# Nanobody mutants against a bacterial DUF503 protein

The target is a bacterial DUF503 domain-containing protein.

Target sequence: MVVGVLKLRFRLFGVASLKEKRKVVKGIIGRIQTHFQAAAAETDLNDLHQSAEVGVTIVGNDARLINSRLDKIVDAVEAWGLAVITESEMEIIHL

Starting nanobody, numbered sequentially along the chain: EVQLVESGGGVVQPGGSLRLSCAASGFTFRRATMYWYRQAAGIERELIASILASGRTRYVDSVKGRFTISRDNSENTMYLQMNSLRAEDTGLYYCAALVRRRPPDGIKHDRPYWGQGTLVTVSS

The two are predicted to dock like this:
């Protein structure tokens, strides 16, 4: 069993409140879930209105395919432009 | 080895203009997201502009309409055109790059690489 883990950190521009931030972050998470059928959630920085951390996981049996799918998720999130990626971390875990 | 070298800083009067450059090497520039950060005395480093590999740009409100970020992938260089400069624009300006490394397996950590900064002083 192979598990892919992706952690994305964002800077949000033009966001003045936690309510506005949560709407942007929910939008990112929802698009990841819909376009990639991946699990996604906000995993840190919850109390900051100009920053966010989103975690993403996928499971499968092919490390190379999982790595490729996580890279495509990063590319898509960047292309959507809802927030600016400032850091990413990816790990492939064999169980 | 990743290197980012800023240039173009200097002293300018209010209302003046400067163009900053960031020469990049040691990574695939055309695929990287590039950033300008600014640090005024006693304040944390602030992200002020970003430019994606696609060329899409973002700006903080305080510089929007006055600053223009751009890139030239053939020269591996990013620019910041700063117009209508104000005293509050004084600070150390950093180039940064989010370099996506792709090891065959294991942990992939993509954190920003930083230049040394170029000083911009806006004074009369």

All structures and binding outcomes here are computed, and none has been measured.

## Mutant 1

The histidine 109 to lysine mutant is expected to bind about as well as its parent, the starting nanobody. In CDR3, histidine lies against target Glu89 and hydrogen-bonds to it. Lysine keeps only the packing, so that bond seems dispensable. The parent stays.

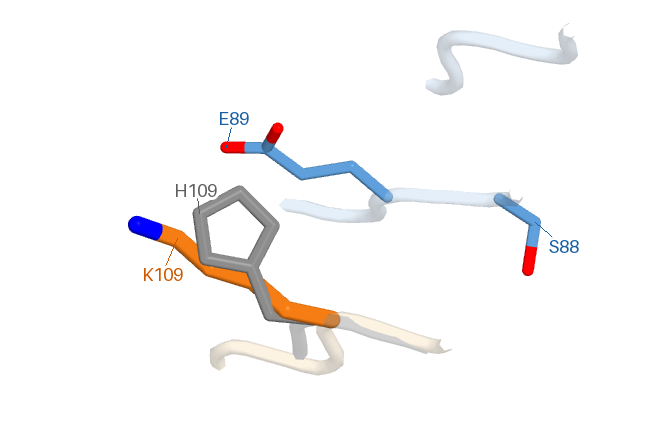
Histidine 109 to lysine, with the old side chain gray, the new one orange, and target Ser88 and Glu89 blue. Only one of the repeated predictions is pictured each time, with dashes for its possible hydrogen bonds; some don't hold up in repeat predictions, and the text doesn't count them.

## Mutant 2

In this binder, arginine 58 to phenylalanine greatly boosts predicted binding. This CDR2 position gives up a hydrogen bond to the target's Gly81 backbone and now covers target Phe13 as well as Val84. Binder Arg56 takes over the bond, binder Ser50 meets Val84, and binder Leu52 leaves target Glu78. An aromatic ring probably suits this nonpolar patch better than a charge does. This mutant becomes the parent.

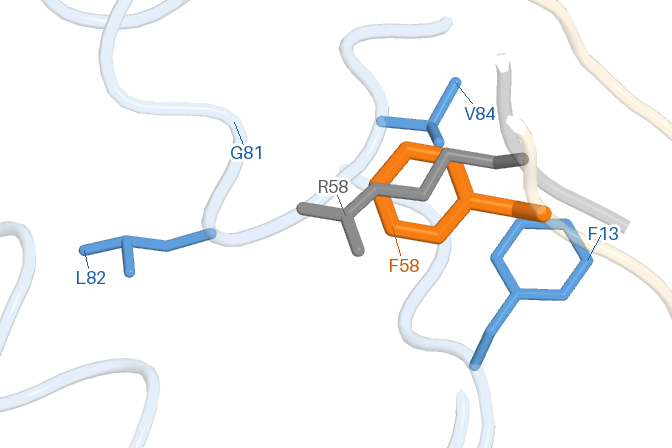
Arginine 58 to phenylalanine, with target Phe13, Gly81 and Val84.

## Mutant 3

Pairing proline 104 to phenylalanine with isoleucine 107 to arginine appears to improve modelled binding. In CDR3, the proline has no lasting contact, whereas phenylalanine reaches target Ala63 and Asn67 on a helix and Ile92 on a strand. Arginine stays against target Glu91 and turns packing with Glu89 into a salt bridge. Either swap could be responsible, and both carry forward.

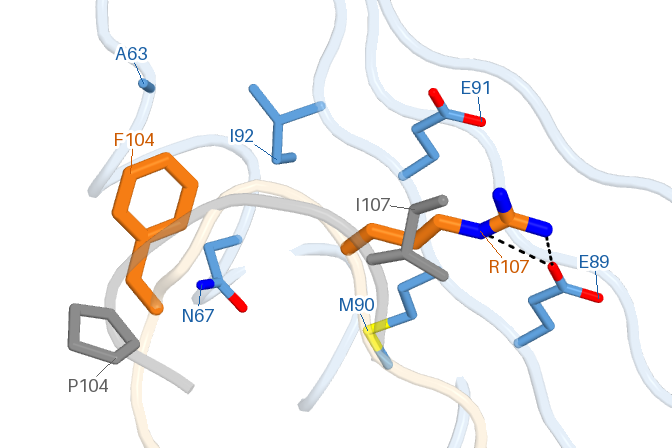
Proline 104 to phenylalanine and isoleucine 107 to arginine, with target Ala63, Asn67, Glu89, Glu91 and Ile92.

## Mutant 4

The predicted outcome of arginine 107 to histidine is no real change in binding. Histidine replaces the salt bridge to target Glu89 with a hydrogen bond and packing, and still touches Glu91. A full positive charge seems unnecessary here. The parent keeps arginine.

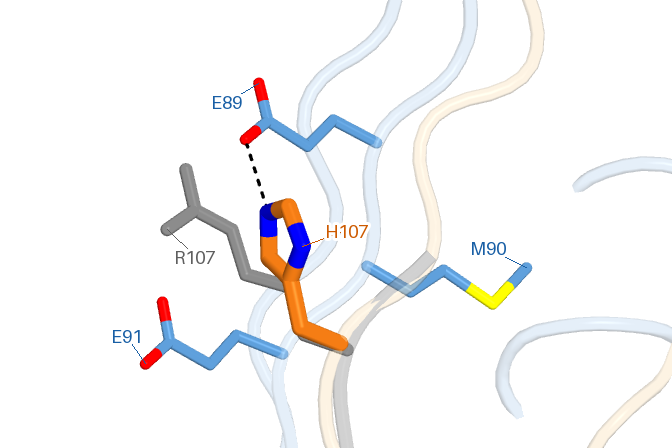
Arginine 107 to histidine, with target Glu89, Met90 and Glu91.

## Mutant 5

The mutant with arginine 56 to glutamine and histidine 109 to arginine is predicted to bind much as the parent does. Glutamine preserves the CDR2 hydrogen bond to the target's Gly81 backbone, while binder Arg109 exchanges a hydrogen bond to target Glu87 for a salt bridge. The contacts look interchangeable, and neither swap is kept.

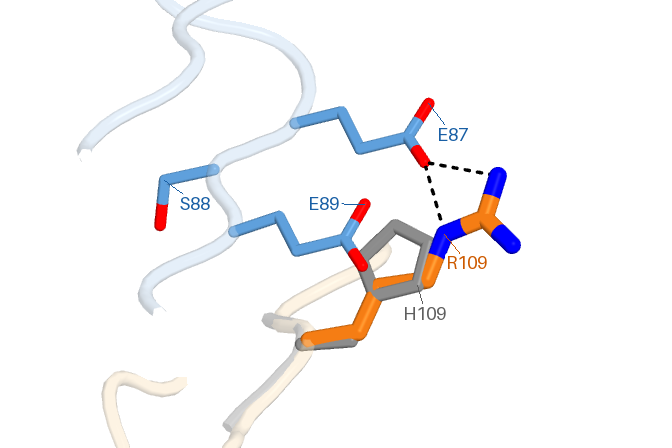
Histidine 109 to arginine, with target Glu87, Ser88 and Glu89.

## Mutant 6

In this binder, arginine 100 to histidine plus aspartate 110 to histidine reduces predicted binding. The CDR3 arginine forms salt bridges with Asp71 and Asp75 on the target helix, which the shorter histidine only grazes. Binder His110 retains the backbone pairing with target Ser88 and adds a hydrogen bond, so the lost bridges are the likelier cause. The parent stands.

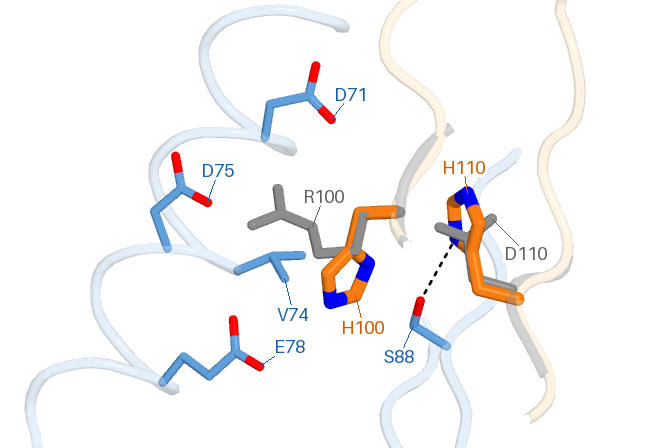
Arginine 100 and aspartate 110 each to histidine, with target Asp71, Asp75 and Ser88.

## Mutant 7

Combining arginine 102 to glutamine with phenylalanine 104 to glutamine appears to leave computed binding unchanged. Binder position 102 only brushes the target helix either way. The ring's packing disappears, as does binder Arg107's salt bridge, while binder Pro103 settles against target Asn67. The contacts do not clearly explain why the losses are tolerated. Neither swap is adopted.

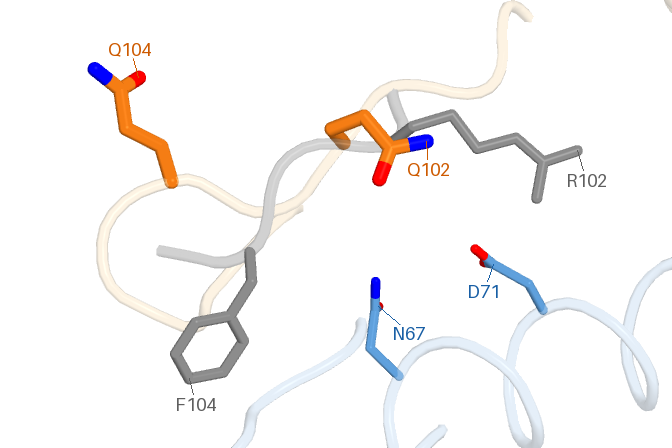
Arginine 102 and phenylalanine 104 each to glutamine near target Asn67 and Asp71, with the old binder overlaid on the new pose.

## Mutant 8

The outcome of leucine 52 to methionine with proline 112 to tyrosine is a large predicted loss of binding. In CDR2, leucine rests on target Val84, whereas methionine meets Glu78. The new CDR3 tyrosine lies against target Thr86, which proline hardly reaches, but binder Tyr35 loses that contact and binder Arg100 loses its bonds to target Asp71. Either swap may disturb its neighbours, and both are dropped.

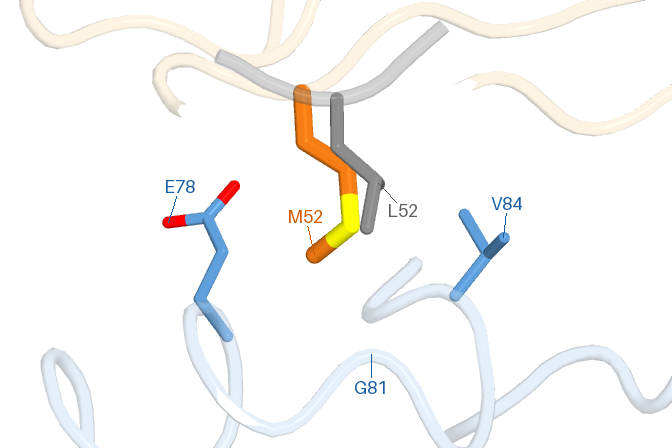
Leucine 52 to methionine, with target Glu78, Gly81 and Val84.

## Mutant 9

The serine 50 to lysine mutant is expected to bind far less avidly than the parent. The small CDR2 serine sits against target Val84. The mutant has no reliable modelled pose, so its contacts are unknown, but a long, charged side chain plausibly cannot fit beside this nonpolar residue. Serine stays.

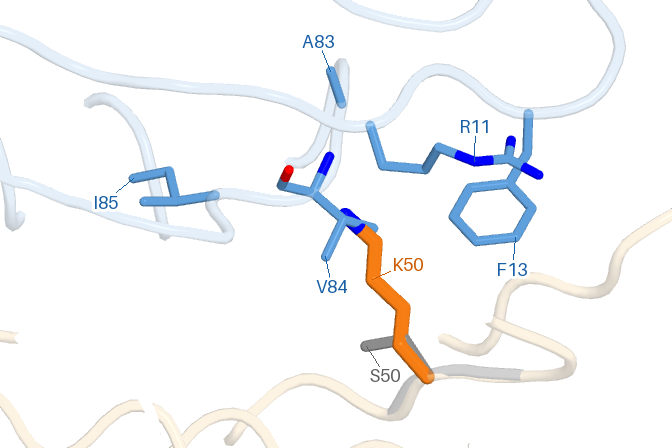
Serine 50 to lysine, overlaid on the parent's pose, with target Arg11, Phe13 and Val84.

## Mutant 10

In this binder, leucine 52 to lysine with histidine 109 to lysine sharply reduces predicted binding. Binder Lys52 leaves target Val84 for a salt bridge with Glu78 and a hydrogen bond to the Ala83 backbone. Binder Lys109 loses contact with target Glu87, and binder Tyr35 with target Thr86. Since Lys109 is neutral in mutant 1, suspicion falls on position 52, where polar contacts may not repay lost nonpolar packing. The parent is unchanged.

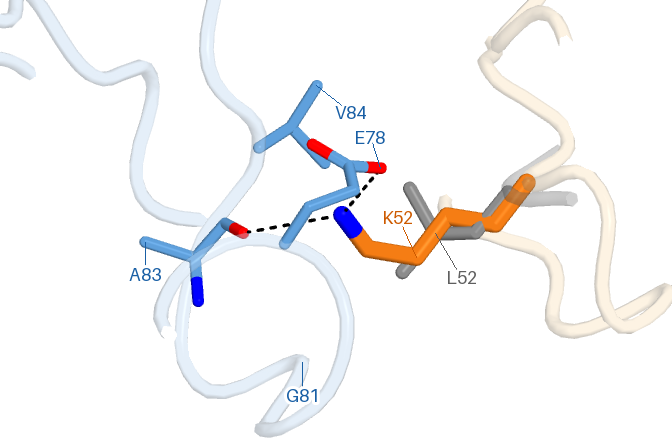
Leucine 52 to lysine, with target Glu78, Ala83 and Val84.

## Mutant 11

Together, phenylalanine 58 to arginine, lysine 108 to arginine and aspartate 110 to tyrosine appear to impair modelled binding severely. Both CDR3 swaps preserve their backbone bonds, and binder Arg108 adds a hydrogen bond to target Asn67. Binder Arg58 still touches target Phe13 and Val84, but takes the Gly81 bond from binder Arg56, while binder Ser50 loses Val84. Reversing mutant 2 is the likeliest cause, though it is not isolated here. All three are dropped.

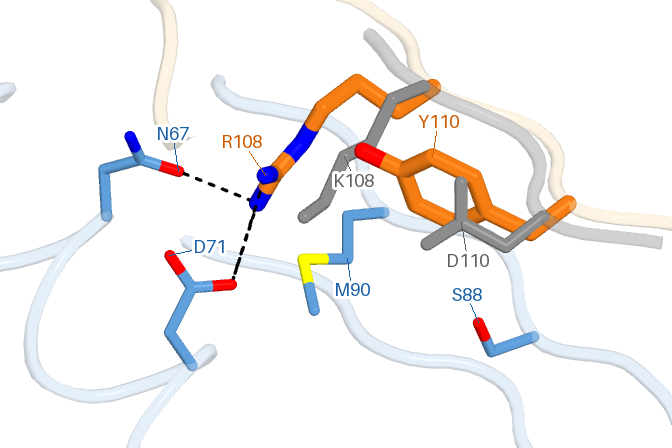
Lysine 108 to arginine and aspartate 110 to tyrosine, with target Asn67, Asp71, Ser88 and Met90.

## Mutant 12

The outcome of glycine 106 to tyrosine, arginine 107 to isoleucine and histidine 109 to lysine is a predicted gain in binding. Tyrosine keeps glycine's backbone pairing with target Ile92, lies against Ala63, Ile92 and His94, and hydrogen-bonds to His94. The other swaps give up the salt bridge to target Glu89 and contact with Glu87, while binder Phe104 gains target Arg64 and binder Lys108 gains target Asn67. The added contacts may outweigh the losses, but no swap can be credited alone. All three enter the parent.

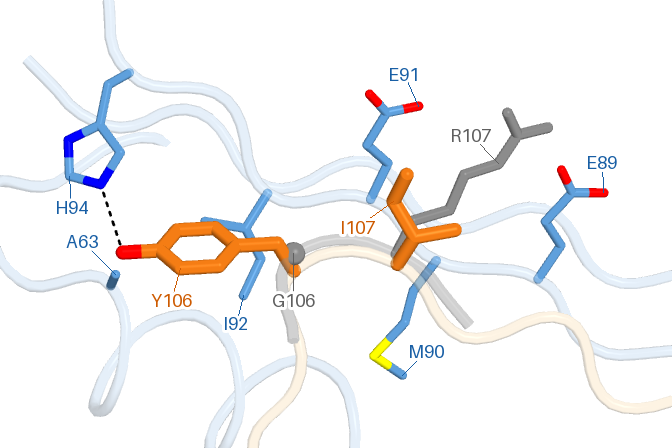
Glycine 106 to tyrosine and arginine 107 to isoleucine, with target Ala63, Glu89, Glu91, Ile92 and His94.

## Mutant 13

The mutant with phenylalanine 104 to arginine and tyrosine 106 to phenylalanine is expected to bind less avidly than the parent. Arginine loses the ring's hold on target Ala63, Arg64 and Asn67, and binder Phe106, lacking a hydroxyl, no longer engages target His94. Binder Arg100 also loses its bridges to target Asp71 and Glu78. Any of these could contribute, and the parent stays.

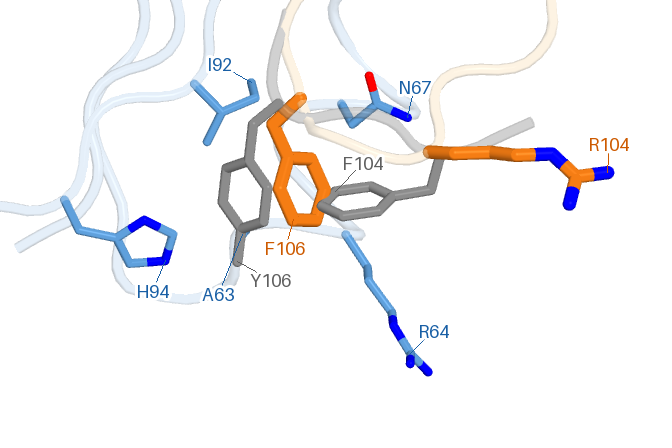
Phenylalanine 104 to arginine and tyrosine 106 to phenylalanine, with target Ala63, Arg64, Asn67 and His94.

## Mutant 14

In this binder, combining tyrosine 35 to threonine, arginine 100 to methionine and phenylalanine 104 to tyrosine reduces computed binding. In CDR1, threonine loses tyrosine's packing against target Val84 and Thr86 and its bond to the Ile85 backbone. Methionine packs against the target helix and strand but cannot form salt bridges. Binder Tyr104 keeps the ring's contacts, making the other two swaps likelier causes, although binder Tyr106 also loses its bond to target His94. None is kept.

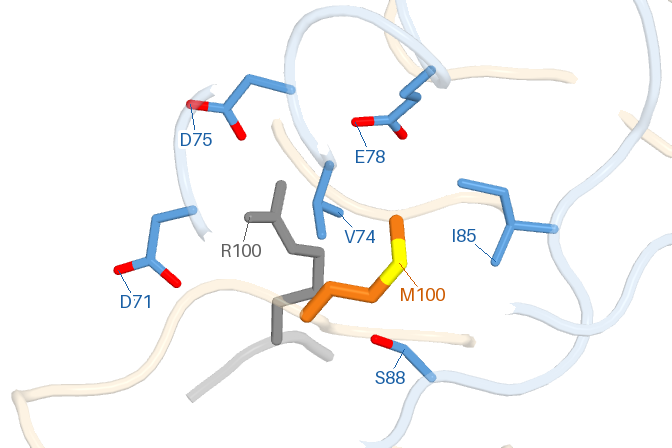
Arginine 100 to methionine, with target Asp71, Val74, Asp75 and Glu78.

## Mutant 15

The set of phenylalanine 58 to leucine, aspartate 105 to threonine and tyrosine 106 to phenylalanine appears to impair predicted binding. Leucine still touches target Phe13 and Val84, and binder position 105 remains peripheral. Binder Phe106 loses target Ala63 and, as in mutant 13, His94. This hints that the hydroxyl matters, though the smaller leucine may also cost something. The parent stands.

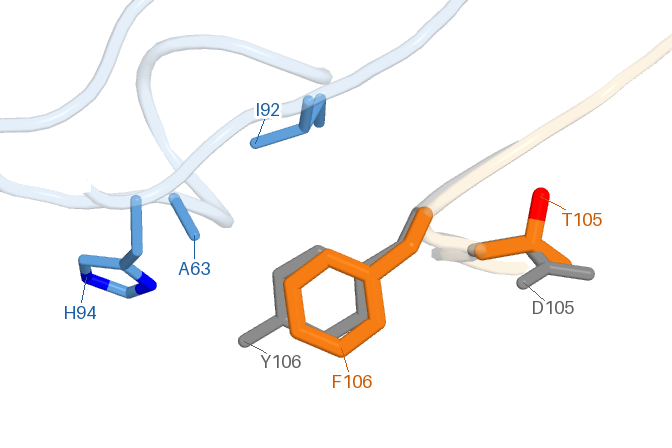
Aspartate 105 to threonine and tyrosine 106 to phenylalanine, with target Ala63, Ile92 and His94.

## Mutant 16

The outcome of arginine 56 to glutamine with tyrosine 106 to glutamate is no real change in modelled binding. Glutamine again holds the target's Gly81 backbone. Glutamate loses target Ala63 but retains Ile92 and the hydrogen bond to His94, suggesting that this bond matters more than an aromatic ring. Neither swap carries forward.

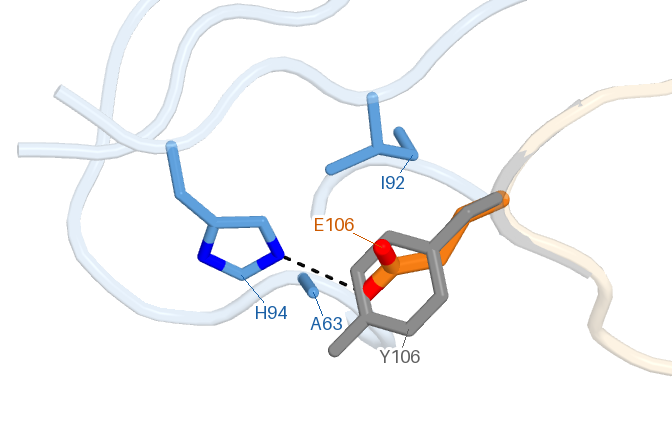
Tyrosine 106 to glutamate, with target Ala63, Ile92 and His94.

## Mutant 17

The mutant with arginine 100 to tryptophan, phenylalanine 104 to asparagine and tyrosine 106 to serine is predicted to bind far less avidly than the parent. Tryptophan touches target Val74 and Ile85 but forfeits the bridges to Asp71, Asp75 and Glu78. Asparagine finds no stable partner, and serine keeps only the backbone bond to target Ile92. These losses probably add up, and the parent is retained.

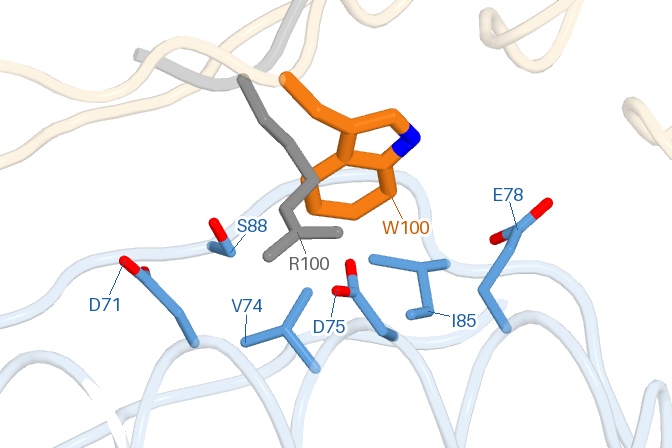
Arginine 100 to tryptophan, with target Asp71, Val74, Asp75, Glu78 and Ile85.

## What the target wants from a binder

Mutant 12 is the best design overall, with far better predicted binding than the start. It carries arginine 58 to phenylalanine, proline 104 to phenylalanine, glycine 106 to tyrosine and histidine 109 to lysine, with position 107 back at isoleucine.

Final sequence: EVQLVESGGGVVQPGGSLRLSCAASGFTFRRATMYWYRQAAGIERELIASILASGRTFYVDSVKGRFTISRDNSENTMYLQMNSLRAEDTGLYYCAALVRRRPFDYIKKDRPYWGQGTLVTVSS

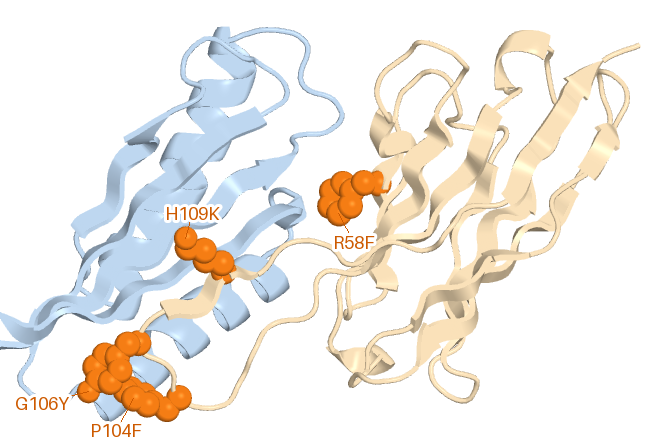
The final complex, with the target pale blue, the binder pale orange, and side chains that differ from the start as orange spheres.

Around target Phe13 and Val84, the predictions favor close, uncharged packing from the binder: phenylalanine at 58, a small residue at 50, and probably leucine at 52 and tyrosine at 35. Every mutant that puts a long, positive side chain at 50, 52 or 58 fares far worse.

Facing the target's acidic Asp71, Asp75 and Glu78, they favor binder Arg100 over neutral replacements, though these are tested only alongside other swaps. Binder positions 106, 108 and 110 pair backbone to backbone with the target strand at Ile92, Met90 and Ser88, and 106 seems best with a side chain long and polar enough to hydrogen-bond to target His94.

A ring at binder 104 adds helix packing but is not clearly required, and binder positions 56, 107 and 109 tolerate some variety. Overall, the predictions favor keeping the nonpolar patch covered and the helix's charges paired, and avoiding swaps that trade either for a new contact elsewhere.